Designing a nanobody against a HigB family toxin

The target is a type II toxin-antitoxin system HigB family toxin from Cyanophyceae: MHLISVGKLIKAAAQYPNTVEIVKNFAKKVENSNWRNLIDVQADYPSAEAVGRFTVFNIKGNRYRLILAIDYESQVASFKYFLNHADYSKDEWKNDPHY

The starting nanobody, numbered sequentially along its chain: DVQLVESGGGVVQPGGSLRLSCVASGYTSSIVVLGWYRQAPGKEREKVAHIVFDGYIKYADSAKGRFTISRDESKNTVYLQMNSLRPEDTAAYYCRAVGLPPFTRYWGQGTLVTVSS

This is the structural model for those sequences.
Amino acid sequence: MHLISVGKLIKAAAQYPNTVEIVKNFAKKVENSNWRNLIDVQADYPSAEAVGRFTVFNIKGNRYRLILAIDYESQVASFKYFLNHADYSKDEWKNDPHY
Amino acid sequence: DVQLVESGGGVVQPGGSLRLSCVASGYTSSIVVLGWYRQAPGKEREKVAHIVFDGYIKYADSAKGRFTISRDESKNTVYLQMNSLRPEDTAAYYCRAVGLPPFTRYWGQGTLVTVSS
């Protein structure tokens, strides 16, 4: 599955301590995966969930949320947000016009 | 609000080459994927190749080594260079775009490729 905006993901994660290697490994896992649906995603990331048109991943337990838009048919994922728990809970990311 | 127009189809002998073109117009800044599909008589439509707006390319196994997808951003055009054509490559070839989320699909009307002696 091809992940768009990997550079933006790394930059967003870098504003938090000790996140960059974890998101680089996450990006590699996405690139090496052929997820056909949310069930396949949850086999690799059991706490992943669909929220609106986005898929939300837990990073470092529940400290961070990584938010993707996934098109399973074209095998393309787009990075949207990397948020700490507090900012995720504000739900401001749901104002995205593609939510 | 995206329109796709294919051209370059025709009749060629086995071992020949063709270059297909697809011109995108309308709201083309919304396109994240451009690609080619084909449908042979009596078969399901299948992917041939696609290119993502960041330059990432994927080929179907049947296309690898013989077909090359490329893009001219200045002309909103995607190409499929088809070499070493075989009779089994005979099909209608369709340009397809995928937009930004929610990933709207856009199709061209197709161009016919016939490989026969």
């Amino acid at each position: 599955m091809h992940l768009i905006s990997v550079g933006k993901l790394i930059k967003a994660a870098a504003q938090y301590p000790n996140t960059v290697e974890i998101v680089k490994n996450f990006a590699k896992k996405v690139e090496n995966s052929n997820w056909r649906n949310l069930i396949d995603v949850q086999a690799d990331y059991p706490s992943a969930e669909a929220v609106g048109r986005f898929t939300v991943f837990n990073i470092k337990g529940n400290r961070y949320r990584l938010i993707l838009a996934i098109d399973y048919e074209s095998q393309v994922a787009s990075f949207k947000y990397f948020l700490n728990h507090a900012d995720y809970s504000k739900d401001e990311w749901k104002n995205d016009p593609h939510y | 609000d995206v329109q796709l127009v294919e051209s370059g189809g025709g009749v060629v002998q086995p071992g020949g080459s063709l270059r297909l073109s697809c011109v995108a117009s309308g709201y083309t800044s919304s396109i994240v994927v451009l690609g080619w599909y084909r449908q042979a008589p009596g078969k399901e439509r299948e992917k041939v190749a696609h290119i993502v707006f960041d330059g990432y390319i994927k080929y179907a196994d049947s296309a690898k080594g013989r077909f090359t997808i490329s893009r001219d951003e200045s002309k909103n055009t995607v190409y499929l260079q088809m070499n070493s054509l075989r009779p089994e490559d005979t099909a209608a070839y369709y340009c397809r775009a995928v937009g930004l989320p929610p990933f709207t699909r856009y199709w061209g009307q197709g161009t016919l490729v016939t490989v026969s002696s």

All structures and changes in binding described here are predictions, not measurements.

1. Q: What happens on changing the nanobody's arginine 105 to tryptophan? A: The result is a large predicted loss. Arg105, in the CDR3 loop, forms salt bridges with the target's Asp71 and Glu73. Tryptophan is bulky and uncharged, and the variant has no reliable modelled pose, suggesting that this acidic patch needs a positive partner.

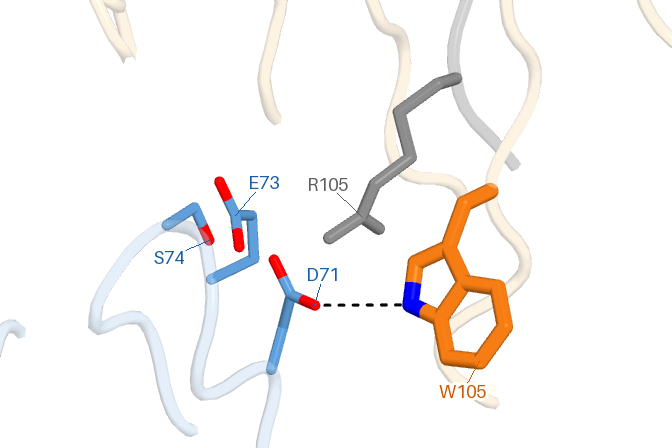
Arginine 105 to tryptophan beside the target's Asp71 and Glu73, with the old side chain gray, the new one orange and target residues blue. Dashes in these pictures mark polar contacts in a single prediction; some don't hold up in repeat predictions, and the text doesn't count them.

2. Q: How does phenylalanine 53 to leucine fare in CDR2? A: It scores level with the starting design, which remains the current lead. Phe53 rests against the target's Ile4, while leucine makes no consistent contact. The ring's packing therefore seems dispensable.

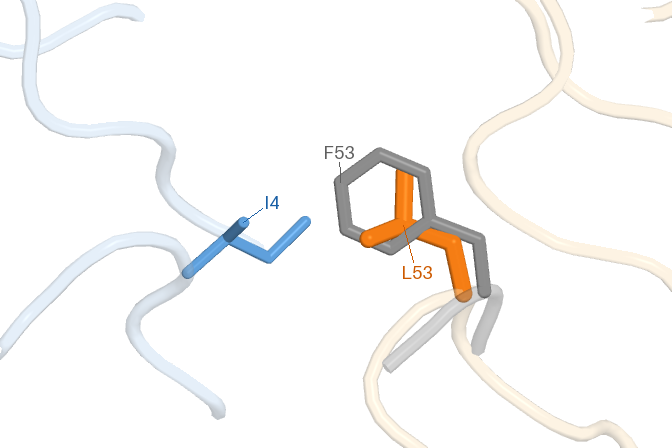
Phenylalanine 53 to leucine near the target's Ile4.

3. Q: And next door, valine 52 to leucine? A: This is a predicted loss. Val52 sits against the target's His2 and Ile4; leucine keeps His2 but trades Ile4 for Val76. The binder's Asp54 stops packing on the target's His2, while its Phe103 picks up Val76 and Ala77. The longer side chain may shift how the nanobody sits.

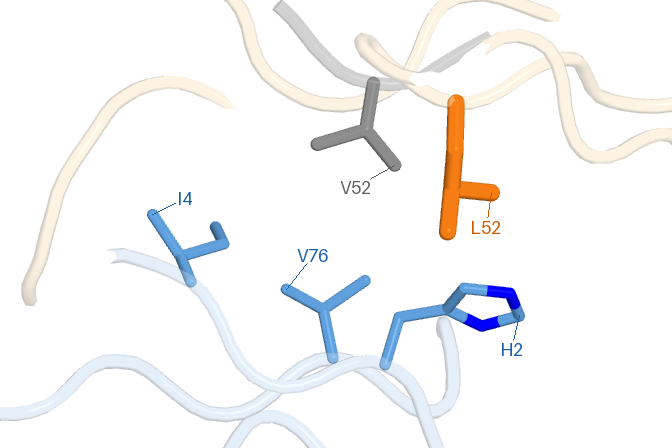
Valine 52 to leucine among the target's His2, Ile4 and Val76.

4. Q: What does proline 102 to glutamate do in CDR3? A: Predicted binding is essentially unchanged, and the replacement is not kept. Pro102 packs against the target's Arg53. Glutamate could pair with that positive charge, but only grazes Arg53 and His98. Nearby, the binder's Phe103 gains the target's His98 while Pro101 loses Ala69, perhaps an even trade.

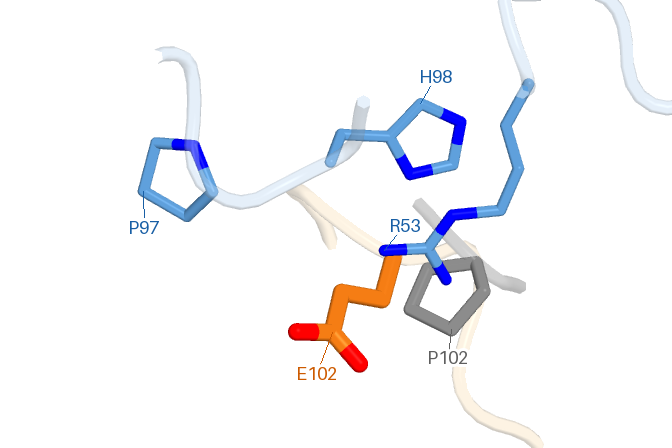
Proline 102 to glutamate near the target's Arg53 and His98.

5. Q: What about phenylalanine 103 to valine, also in CDR3? A: It ties with the current lead, which stays. Phe103 covers the target's Ala69, Ile70 and Asp71, whereas valine reaches only Asp71. New packing may compensate: the binder's Val33, His50 and Leu100 meet the target's Val76, Ser74 and Ala69, respectively.

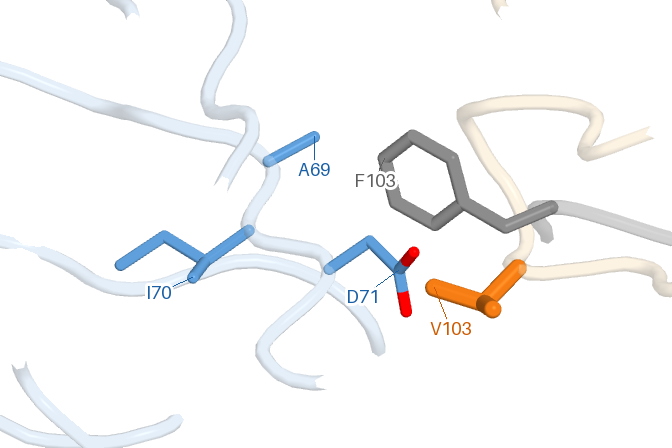
Phenylalanine 103 to valine beside the target's Ala69, Ile70 and Asp71.

6. Q: How does proline 102 to arginine compare? A: It brings a large predicted gain and becomes the current lead. Like proline, arginine packs against the target's Arg53, despite their shared positive charge, and it adds a hydrogen bond to the target's Pro97 backbone. The binder's Pro101 swaps Ala69 for Pro97, and Phe103 gains His98. A closer hold on the target's tail plausibly outweighs the repulsion.

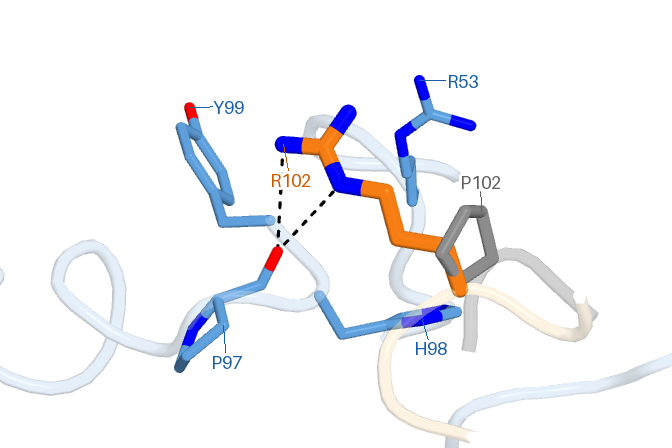
Proline 102 to arginine with the target's Arg53, Pro97 and His98.

7. Q: What follows from valine 52 to proline? A: The variant scores far below the current lead. Valine's packing on the target's His2 and Ile4 gives way to an uncertain pose. Proline restricts the backbone and lacks an amide hydrogen, so it may distort CDR2.

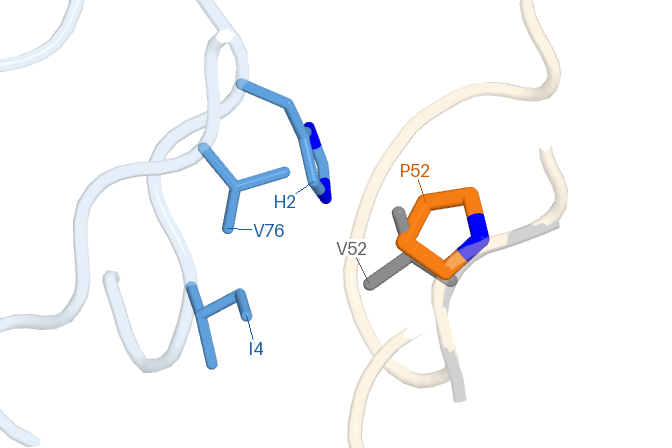
Valine 52 to proline, laid onto the earlier design's pose, near the target's His2, Ile4 and Val76.

8. Q: Where does phenylalanine 103 to methionine land? A: It lands far below the current lead. The ring now lies against the target's Ala69, Ile70, Asp71 and His98, but the methionine variant cannot be placed with confidence. Since valine was tolerated before Arg102 arrived, shape or context probably matters beyond hydrophobicity.

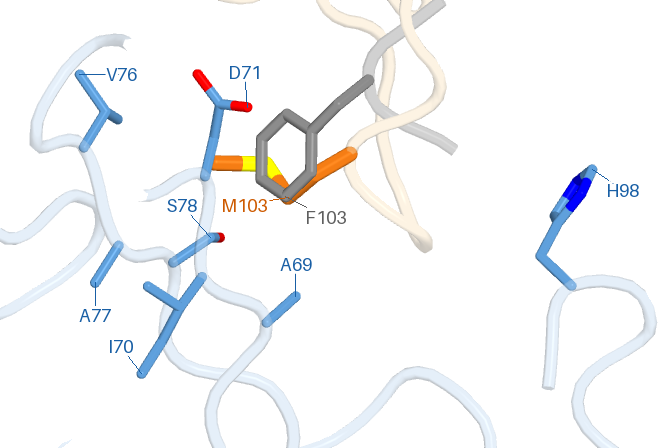
Phenylalanine 103 to methionine near the target's Ala69, Ile70, Asp71 and His98.

9. Q: What is the effect of arginine 102 to aspartate? A: A large predicted loss follows. Aspartate forms a salt bridge with the target's Arg53, but gives up arginine's packing there and its hydrogen bond to the Pro97 backbone. Opposite charges alone do not seem to be enough at this site.

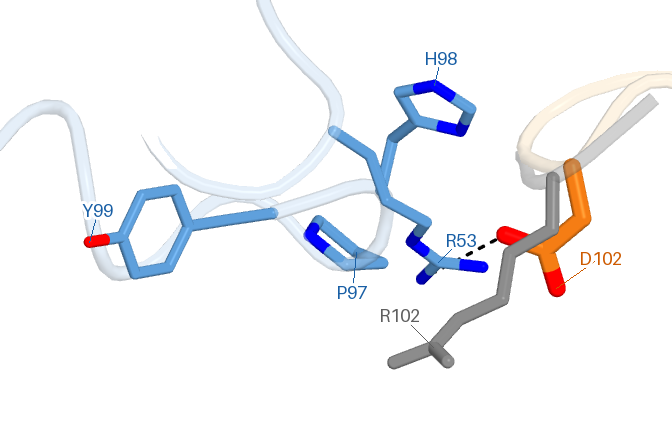
Arginine 102 to aspartate with the target's Arg53 and Pro97.

10. Q: And arginine 102 to asparagine? A: It scores below the current lead, though by less than aspartate. Asparagine hydrogen-bonds to the target's Arg53, again without the packing or the link to Pro97. Arginine's long reach and hydrogen-bond donors may be what count together, since glutamate, which is fairly long but cannot donate, only matched proline.

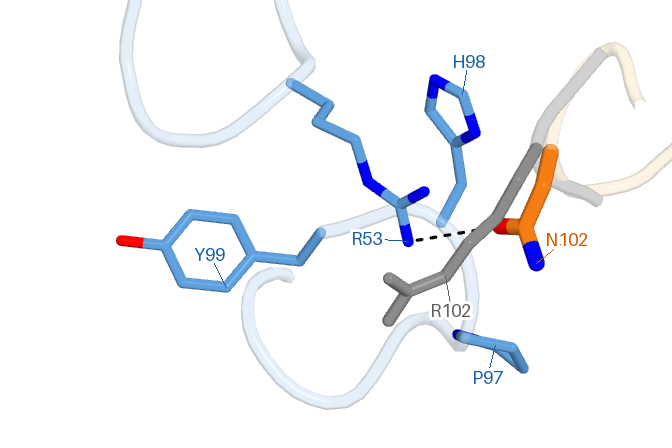
Arginine 102 to asparagine with the target's Arg53 and Pro97.

11. Q: How does valine 98 to asparagine play out in CDR3? A: Predicted binding falls sharply. Val98 only brushes the target's Asp71, yet the variant has no dependable pose. So faint a contact does not explain the loss; valine may instead support the loop's shape.

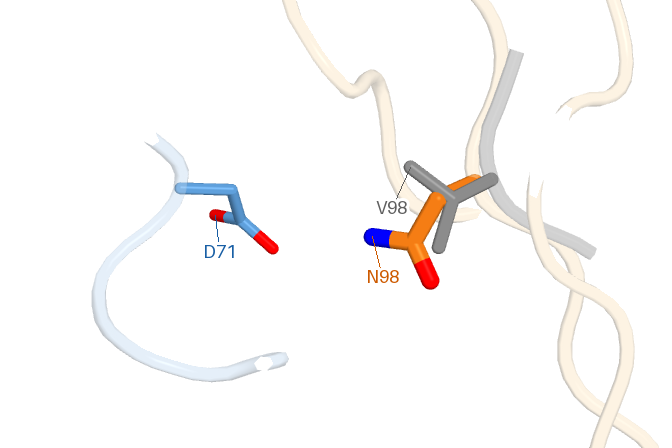
Valine 98 to asparagine near the target's Asp71.

12. Q: What comes of tyrosine 56 to leucine in CDR2? A: This is a large predicted loss. Both side chains pack against the target's His2, but with leucine the binder's Val52 loses Ile4 and Pro101 loses His98. New contacts, from the binder's Val32 to Ile4 and a Lys47 salt bridge to Glu73, do not compensate. Tyrosine's flat ring may seat the histidine better.

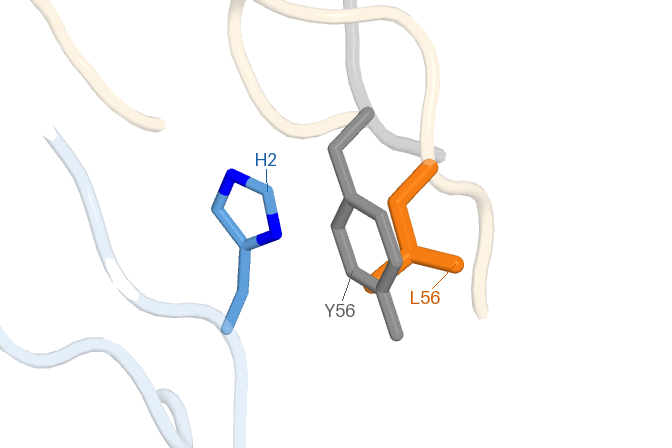
Tyrosine 56 to leucine against the target's His2.

13. Q: Where does phenylalanine 53 to tyrosine leave the design? A: It scores about even, so the current lead stands. Tyrosine keeps the ring's contact with the target's Ile4, although the binder's Val52 loses its own. The added hydroxyl finds no hydrogen-bond partner on the target.

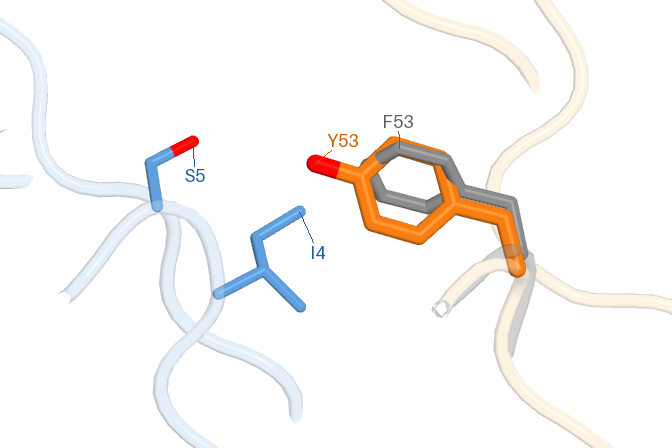
Phenylalanine 53 to tyrosine near the target's Ile4 and Ser5.

14. Q: What about valine 52 to phenylalanine? A: It scores far below the current lead. Like leucine, the ring keeps the target's His2 and exchanges Ile4 for Val76. The binder's Val32, Lys47 and Phe103 find new contacts, but Pro101 lets go of the target's Pro97. Extra bulk here again appears to displace the nanobody.

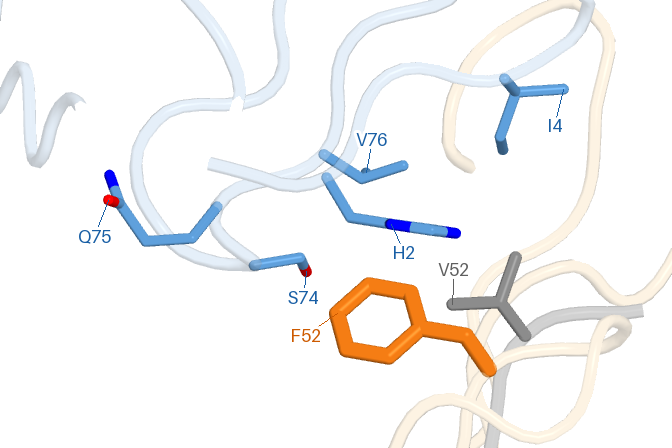
Valine 52 to phenylalanine among the target's His2, Ile4 and Val76.

15. Q: How does phenylalanine 103 to tyrosine fare? A: The predicted loss is large. Phenylalanine's packing on the target's Ala69, Ile70, Asp71 and His98 gives way to a model with no settled pose. The only addition is a hydroxyl, which may be hard to bury against this strand.

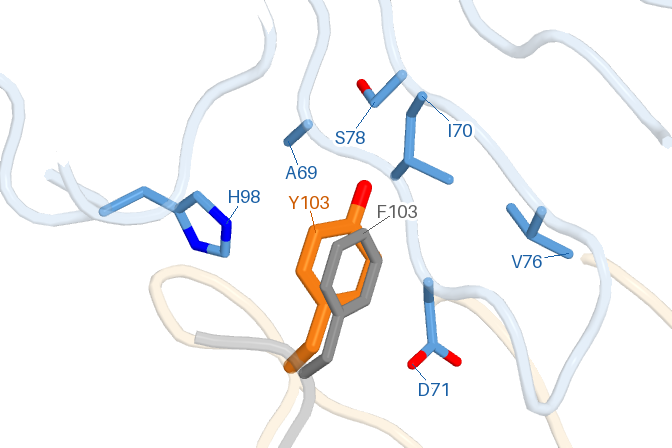
Phenylalanine 103 to tyrosine near the target's Ala69, Ile70, Asp71 and His98.

16. Q: What does valine 32 to leucine do in CDR1? A: It gives a predicted gain and joins Arg102 in the current lead. Valine just skims the target's Ile4, while leucine lightly touches both Ile4 and Val76. The binder's Val33 now packs on the target's Ser74, and Lys47 hydrogen-bonds to the Glu73 backbone. Slightly more hydrophobic bulk may settle this edge of the interface.

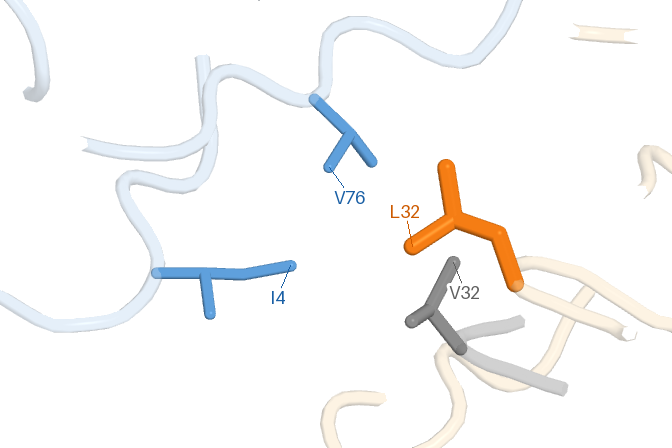
Valine 32 to leucine near the target's Ile4 and Val76.

17. Q: What happens with phenylalanine 53 to isoleucine? A: It scores above the current lead and is kept. Phenylalanine packs against the target's Ile4, whereas isoleucine hardly reaches it, so direct contact does not explain the predicted gain. Leucine and tyrosine were neutral here before Leu32 arrived; isoleucine's branching near the backbone, or that new context, may matter.

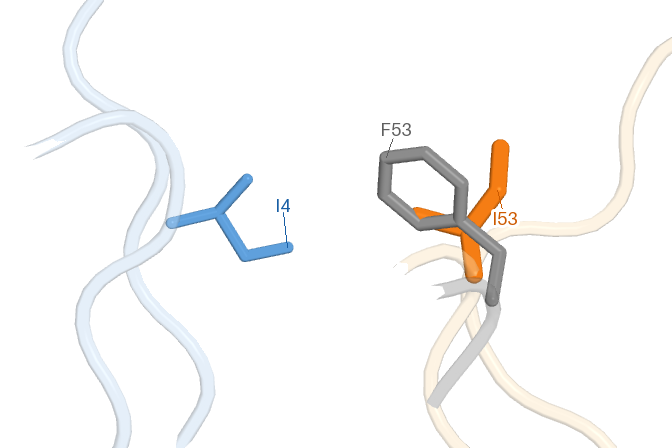
Phenylalanine 53 to isoleucine near the target's Ile4.

The best design combines valine 32 to leucine, phenylalanine 53 to isoleucine and proline 102 to arginine. It scores far above the start, with a confidently predicted interface: DVQLVESGGGVVQPGGSLRLSCVASGYTSSILVLGWYRQAPGKEREKVAHIVIDGYIKYADSAKGRFTISRDESKNTVYLQMNSLRPEDTAAYYCRAVGLPRFTRYWGQGTLVTVSS

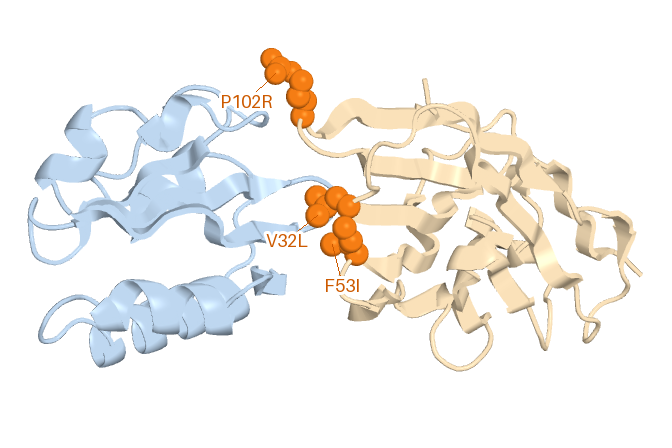
The final complex, with the target pale blue, the binder pale orange and the side chains that differ from the start as orange spheres.

What does this target want? At its acidic Asp71 and Glu73, the predictions favor positive partners: the binder's Arg105 bridges both and Arg96 pairs with Glu73, supported by hydrogen bonds from the framework's Tyr37 and Lys47. Around the target's His2, Ile4 and Val76, they favor a compact valine at binder position 52, an aromatic Tyr56, a hydrogen-bonding Asp54, and aliphatic Leu32 and Ile53.

In CDR3, they favor Phe103 across the target's Ala69 to Asp71 and His98, with Pro101 against its tail. Position 102 does best with arginine, which still packs on the target's Arg53 in the final model, although its hydrogen bond to Pro97 is no longer seen.

The predictions argue against bulk or proline at binder position 52, leucine at 56, asparagine at 98, methionine or tyrosine at 103 and tryptophan at 105. They also disfavor trading Arg102 for a short polar or acidic side chain, even one that pairs with the target's Arg53.